# Nanobody design against tail completion protein gp17

The target was tail completion protein gp17 from Bacillaceae.

Target sequence: MDSLDMFYQALKADPYISEQVGPRIKYYEYPESGDVDKPYMVLEEIAPSEPGSYADGTWLTLSVFVHVEIWSPNRTTTRLLAEKVRDHIWDTFKIRQVGGLTEYDNEVFRDARRYQGSVYREDLDQL

Starting nanobody binder, numbered sequentially along the chain: QVQLVESGGGSVQAGGSLRLSCAASGSVSDIAKFGWFRQAPGKEREGVAALHSWSGRTYYANSVKGRFTVSLDNAKNTVYLQMNSLKPEDTALYYCAASYFLGPRELGEDEYKYWGQGTQVTVSA

A model of the two together, with the target as the first chain:
Amino acid sequence: MDSLDMFYQALKADPYISEQVGPRIKYYEYPESGDVDKPYMVLEEIAPSEPGSYADGTWLTLSVFVHVEIWSPNRTTTRLLAEKVRDHIWDTFKIRQVGGLTEYDNEVFRDARRYQGSVYREDLDQL
Amino acid sequence: QVQLVESGGGSVQAGGSLRLSCAASGSVSDIAKFGWFRQAPGKEREGVAALHSWSGRTYYANSVKGRFTVSLDNAKNTVYLQMNSLKPEDTALYYCAASYFLGPRELGEDEYKYWGQGTQVTVSA
Repeated sequence: MDSLDMFYQALKADPYISEQVGPRIKYYEYPESGDVDKPYMVLEEIAPSEPGSYADGTWLTLSVFVHVEIWSPNRTTTRLLAEKVRDHIWDTFKIRQVGGLTEYDNEVFRDARRYQGSVYREDLDQL
Repeated sequence: QVQLVESGGGSVQAGGSLRLSCAASGSVSDIAKFGWFRQAPGKEREGVAALHSWSGRTYYANSVKGRFTVSLDNAKNTVYLQMNSLKPEDTALYYCAASYFLGPRELGEDEYKYWGQGTQVTVSA
């Protein structure tokens, strides 16, 4: 399971994120045919994941560095989604937010945050 | 804040090549995508090419596919547009643009907040 699949599965498990965004969590780009009148998310790896913490001829951890972008026409919805993502990713993986910014332009509220950390291989197997 | 400075424009005969450069400075580590746009006299500005900074994914307008290549040198924070097989219809003022967001439209000018001043490309028959 790669880092985008990890994030996708964890985010889909959160009831609020699932209710607000539904199937509109995409990798790399949001299609031009997609619904832009409802909240949506785009995920992209900032750097490929690398194995780490080697022991007994194998790796124990996987590095993660992911950009999570949220768009919606509603300020409160965008903020709450971003906070849920931040808190849920921390609670699930102990991956912290390391950067981010928000913008209002053309009646769209955008939030982009970057998440960086390492996850144990054992934790990936139990998703 | 991000500053963008284009260079490499000029005059060339049809069939020729030019390479445009766009040097980015300021808060460049957070730039999610770059775009190249162009505006011919009397026409609306149109998207030409885009590049996602981290994944390297590229996007092109149909009118330039196969002829233009966008690339990024992360060490120099410089975006390039290699333009081959140039046509008189490619004559325009070319702009570099940047966004902190990936967004839904790669070649939509509304998706880009930061813009250069432009560099002129003139292709003679």

All structures and outcomes here were computed, and none was confirmed by experiment.

## 1. G103Y and K113Y

Both edits lay in the binder's CDR3, where G103 hydrogen-bonded through its backbone to target E69 and K113 formed a salt bridge with target E103. The predicted effect was negative, and the starting design remained the running best. The model could not place this variant reliably. A ring may have crowded the glycine's site, and tyrosine lacks lysine's charge.

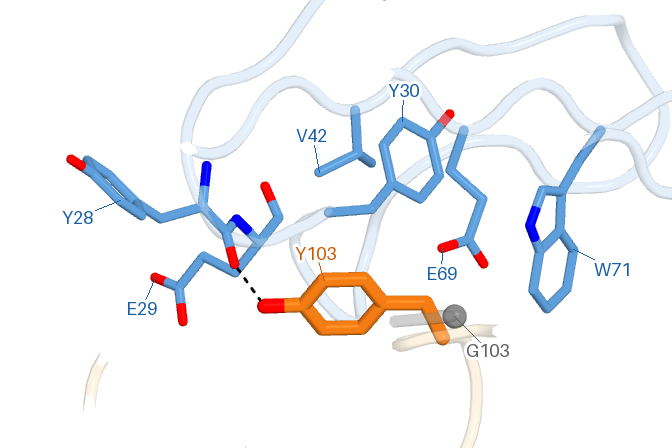
G103Y near target Y30, E69 and W71, with the old side chain gray, the new one orange and target residues blue. Each close-up shows one of several predicted models, with close polar atoms joined by dashes; some don't hold up in repeat predictions, and the text doesn't count them.

## 2. D30E and F101L

In CDR1, D30 made a salt bridge and a backbone hydrogen bond with target R114. In CDR3, F101 lay against target E69, L101, E103 and R110 to A112. The design underperformed in silico, with no dependable binding mode. Leucine probably covered less of that broad patch, although the longer acid could also have contributed.

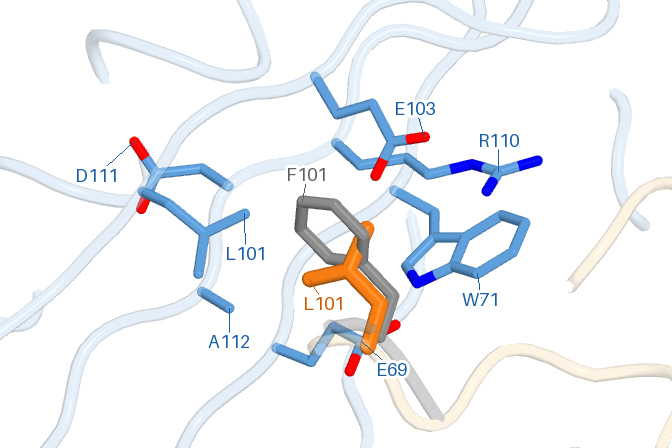
F101L among target E69, W71, L101 and R110.

## 3. Y100K, L102R and D110E

Within CDR3, Y100 rested on target L101, and D110 only grazed the target. Binder L102 contacted target E44 and H67, with its backbone bonded to E69. The edits were predicted to impair binding and left the pose uncertain. Despite the acids nearby, charged side chains may have been poor substitutes for close nonpolar packing.

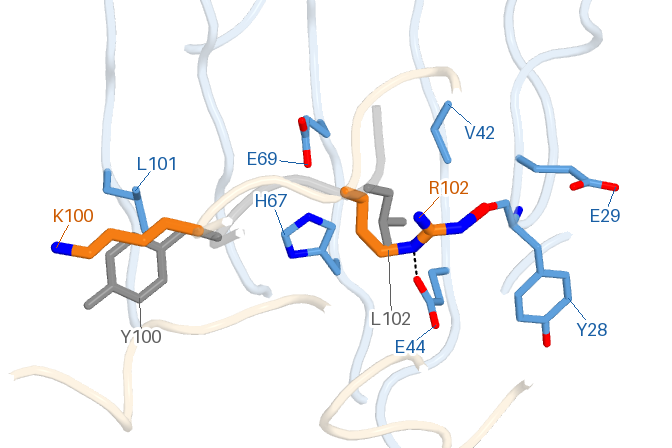
L102R and Y100K near target E44, H67, E69 and L101.

## 4. D30N, H52R and W54F

Binder D30 paired with target R114. In CDR2, H52 hydrogen-bonded to target E44 and the Y28 backbone, while W54 covered target I46, H67 and R114. The modelled interface improved, and this design became the running best.

N30 hydrogen-bonded to target R114 and reached L101, while F54 retained target I46 and R114. R52 kept the Y28 bond and formed a salt bridge with target E44, as did binder R57. Binder Y59 lost its bond to target E29, and binder S55 its backbone bond to E44. Better charge pairing around E44 was a plausible reason for the gain, though no edit was isolated.

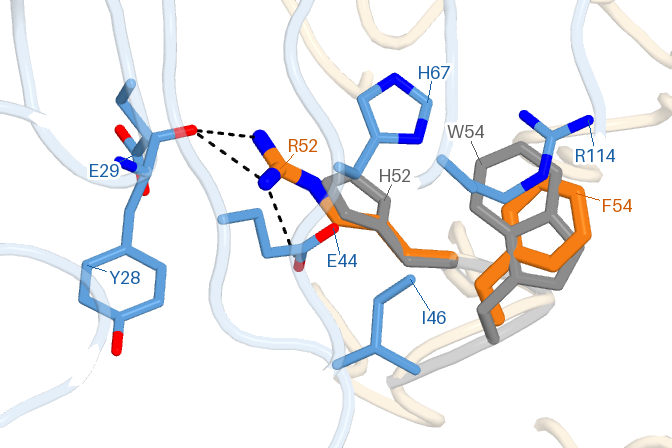
W54F and H52R near target Y28, E44, I46 and R114, with the old binder laid onto the new pose.

## 5. V28T, P104A and R105G

V28 in CDR1 had no lasting target contact. In CDR3, P104 brushed target Y30 and Y40, and R105 lay against target E32, hydrogen-bonding to its backbone. This design outperformed the running best in silico and replaced it.

The new residues made little or no contact. However, binder G103 gained a backbone-to-backbone hydrogen bond with target Y30, and binder S55 reached target I46. A smaller, more flexible loop tip may have settled closer, even though binder E106 came near the like-charged target E29.

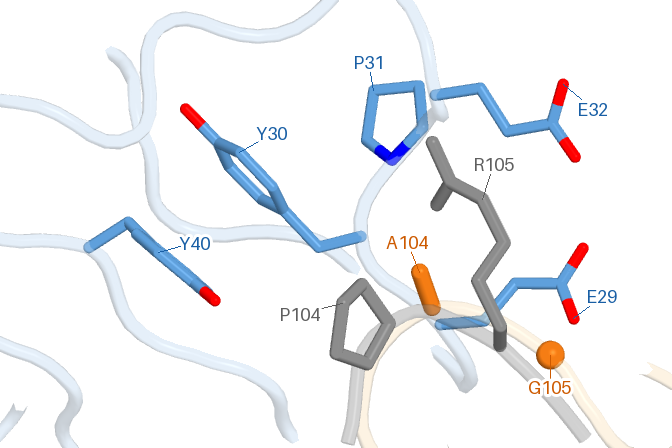
R105G and P104A beside target E29, Y30, E32 and Y40.

## 6. F54R and Y114R

Binder F54 sat against target I46 and R114, and Y114 in CDR3 hydrogen-bonded to target E103. The modelled interface deteriorated sharply.

R54 formed a salt bridge with target E44 but lay close to the positive target R114, while binder R52 and S55 lost their bonds to E44. The arginine at binder position 114 found no steady partner. Repulsion, competition for E44 and the lost tyrosine bond could all have mattered.

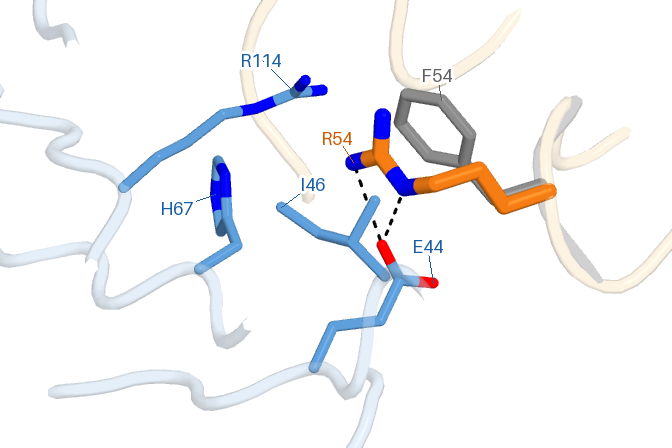
F54R near target E44, I46, H67 and R114, with the old binder laid onto the new pose.

## 7. F101Y and G103F

Binder F101 filled the patch around target E69, W71 and R110, while the G103 backbone bonded to target Y30 and E69. By the model, this design was far less likely to bind, and its placement was unresolved. As with G103Y, a ring may have obstructed the backbone's approach; the added hydroxyl at 101 was another suspect.

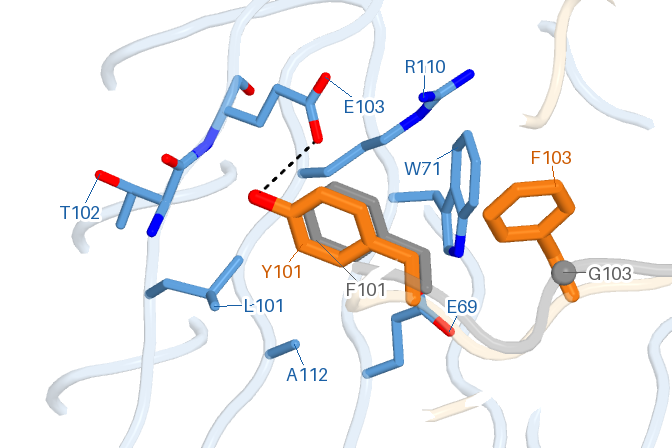
F101Y and G103F near target E69, W71, E103 and R110.

## 8. Y100F and Y114W

Binder Y100 leaned on target L101, and binder Y114 hydrogen-bonded to target E103. The predicted effect was strongly negative.

F100 kept its contact, but W114 had no stable partner. The bond from binder G103 to target Y30 also disappeared, as did the contact of binder S55 with target I46. Both substitutions at 114 had lost the E103 bond, suggesting a role for that hydroxyl, though neither was tested alone.

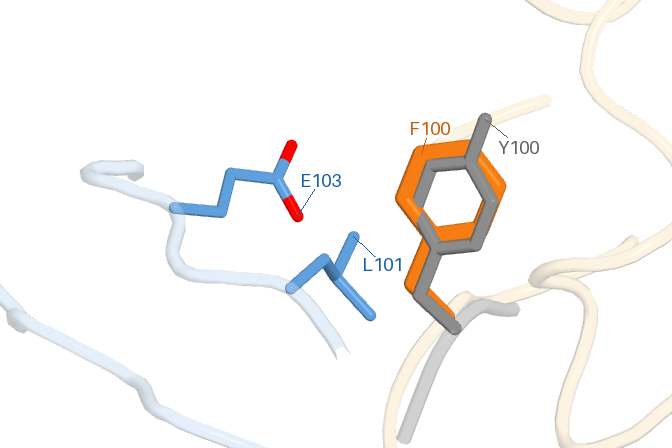
Y100F beside target L101 and E103.

## 9. R57T and Y100W

R57 in CDR2 lay along target Y28, paired with E44 and hydrogen-bonded to the E45 backbone. Binder Y100 touched target L101. The design underperformed badly in silico, yielding no trustworthy pose. Threonine was probably too short to replace arginine's contacts and lacked its charge, while tryptophan may have fitted poorly.

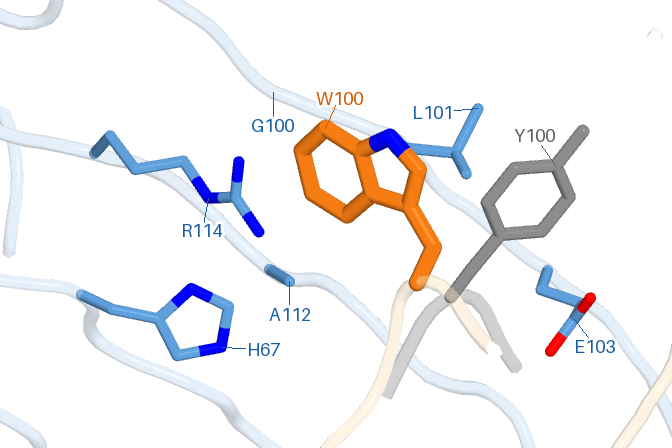
Y100W near target H67, L101, E103 and R114.

## 10. R52K, Y100E and G105Y

Binder R52 linked target E44 with the Y28 backbone, binder Y100 met target L101, and binder G105 skimmed target E29. These edits were predicted to impair binding severely, and the model settled on no clear arrangement. Lysine kept the charge but perhaps could not bridge both partners. Losing the ring at 100 or enlarging the loop tip could equally have been responsible.

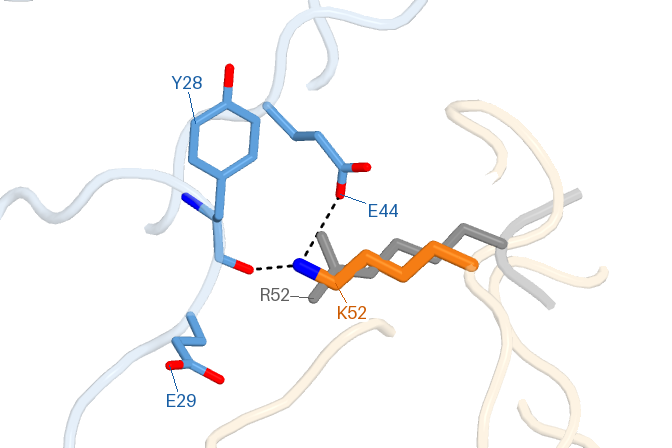
R52K near target Y28, E29 and E44.

## 11. N30L, R52Y and S55L

Binder N30 hydrogen-bonded to target R114 and the G100 backbone. Binder R52 held target Y28 and E44, and S55 in CDR2 bonded to E44 beside target I46. The predicted effect was heavily negative, with no reliable docking. The leucine side chains could not hydrogen-bond and tyrosine carried no charge, so the polar network probably weakened.

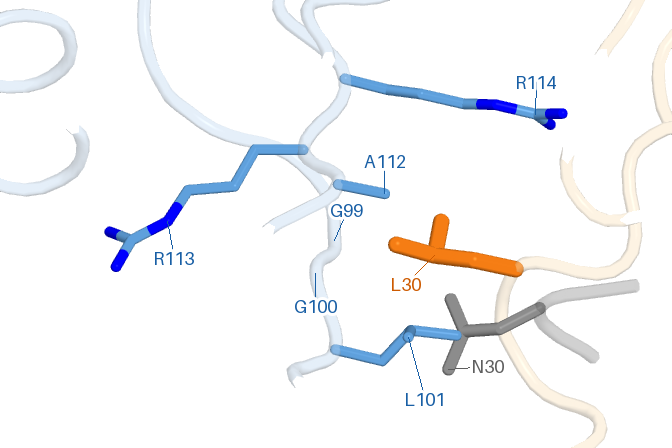
N30L near target G99, G100, L101 and R114.

## 12. S55M, F101Y and L102Y

Binder S55 bonded to target E44, binder F101 occupied the patch by target W71, and binder L102 nestled against target E44, H67 and E69. The model rated this design much less likely to bind and could not position it with confidence. Each edit added bulk, which these sites may not have accommodated.

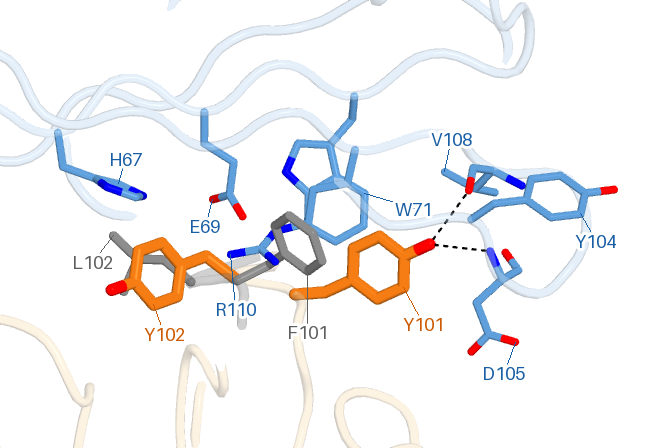
F101Y and L102Y near target H67, E69, W71 and R110.

## 13. E106D and G108S

In CDR3, E106 sat near the like-charged target E29, and G108 had no persistent contact. The edits were predicted to improve binding greatly, making this design the running best.

D106 remained near target E29 and S108 stayed uninvolved, but binder K113 gained a salt bridge with target D105. A change in loop shape was possible, though the contacts did not explain so large a gain.

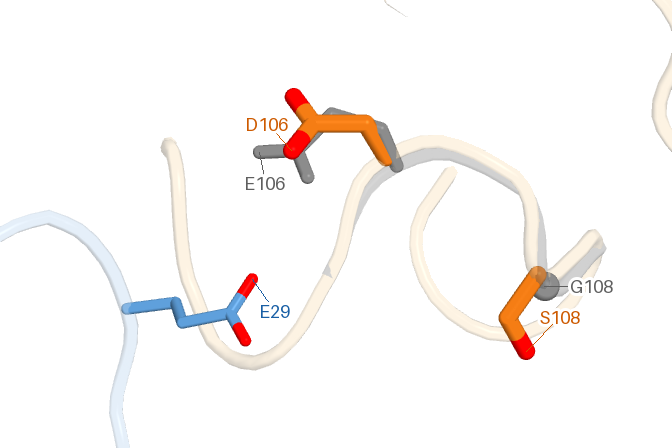
E106D and G108S, shown with target E29.

## 14. S55W, G105D and K113Y

Binder S55 contacted target E44 and I46, binder G105 lightly touched target E29, and binder K113 paired with target E103 and D105. The design fell far short of the running best in silico, and its pose was unsettled. Likely costs included crowding at 55, another acid near target E29 and the loss of lysine's charge.

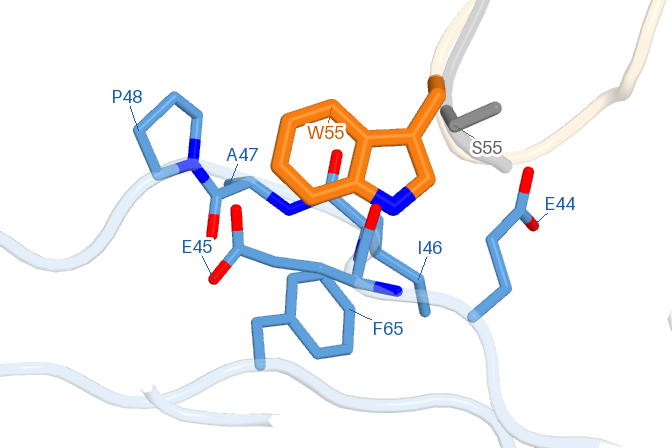
S55W near target E44, I46 and F65, with the variant laid onto the earlier design's pose.

## 15. N30Q, R52W and F101T

Binder N30 bonded to target G100 and R114, binder R52 joined target Y28 and E44, and binder F101 spanned the patch from target E69 to A112. The predicted effect was strongly negative, and no credible pose emerged. Losing both the salt bridge and the phenyl ring probably mattered, and glutamine may have overreached.

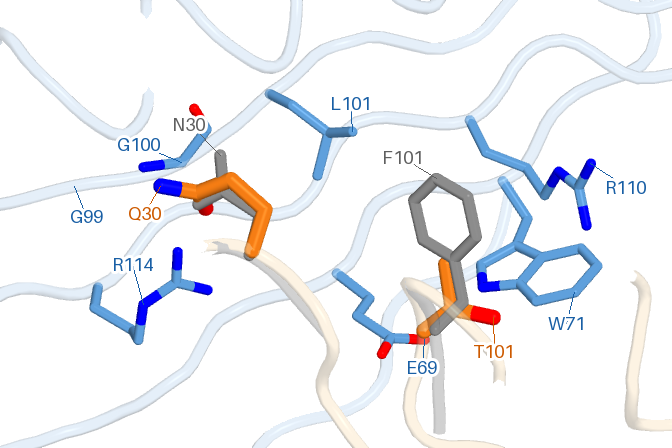
F101T and N30Q near target E69, W71, G100 and R114, with the variant laid onto the earlier design's pose.

## The best design and what the predictions favored

Design 13 was the overall best, carrying V28T, D30N, H52R, W54F, P104A, R105G, E106D and G108S. It far outperformed the start in silico, with a confidently modelled interface.

Final sequence: QVQLVESGGGSVQAGGSLRLSCAASGSTSNIAKFGWFRQAPGKEREGVAALRSFSGRTYYANSVKGRFTVSLDNAKNTVYLQMNSLKPEDTALYYCAASYFLGAGDLSEDEYKYWGQGTQVTVSA

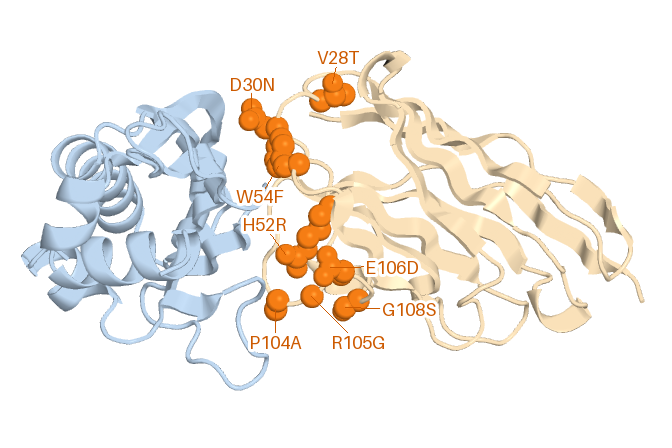
The final complex, with the target pale blue, the binder pale orange and side chains that differ from the start as orange spheres.

Because edits always came in groups, preferences at single positions remained inferences. In CDR3, the predictions favored F101 and L102 against the target's strands around H67, E69 and W71, and G103 with its backbone bonded to target Y30 and E69. They also favored Y100 on target L101, small residues at binder 104 and 105, and K113 and Y114 facing target E103. The D106 and S108 pair helped for unclear reasons.

In CDR2, the predictions favored R52 and a small, polar S55 at target E44, R57 along target Y28, and F54 over target I46. In CDR1, they favored N30 between target G100 and R114.

They disfavored designs that added bulk at binder 55, 102 or 103, replaced F101 or Y100, put arginine at 54 beside target R114, or gave up the positive charges and hydrogen bonds directed at target E44 and E103.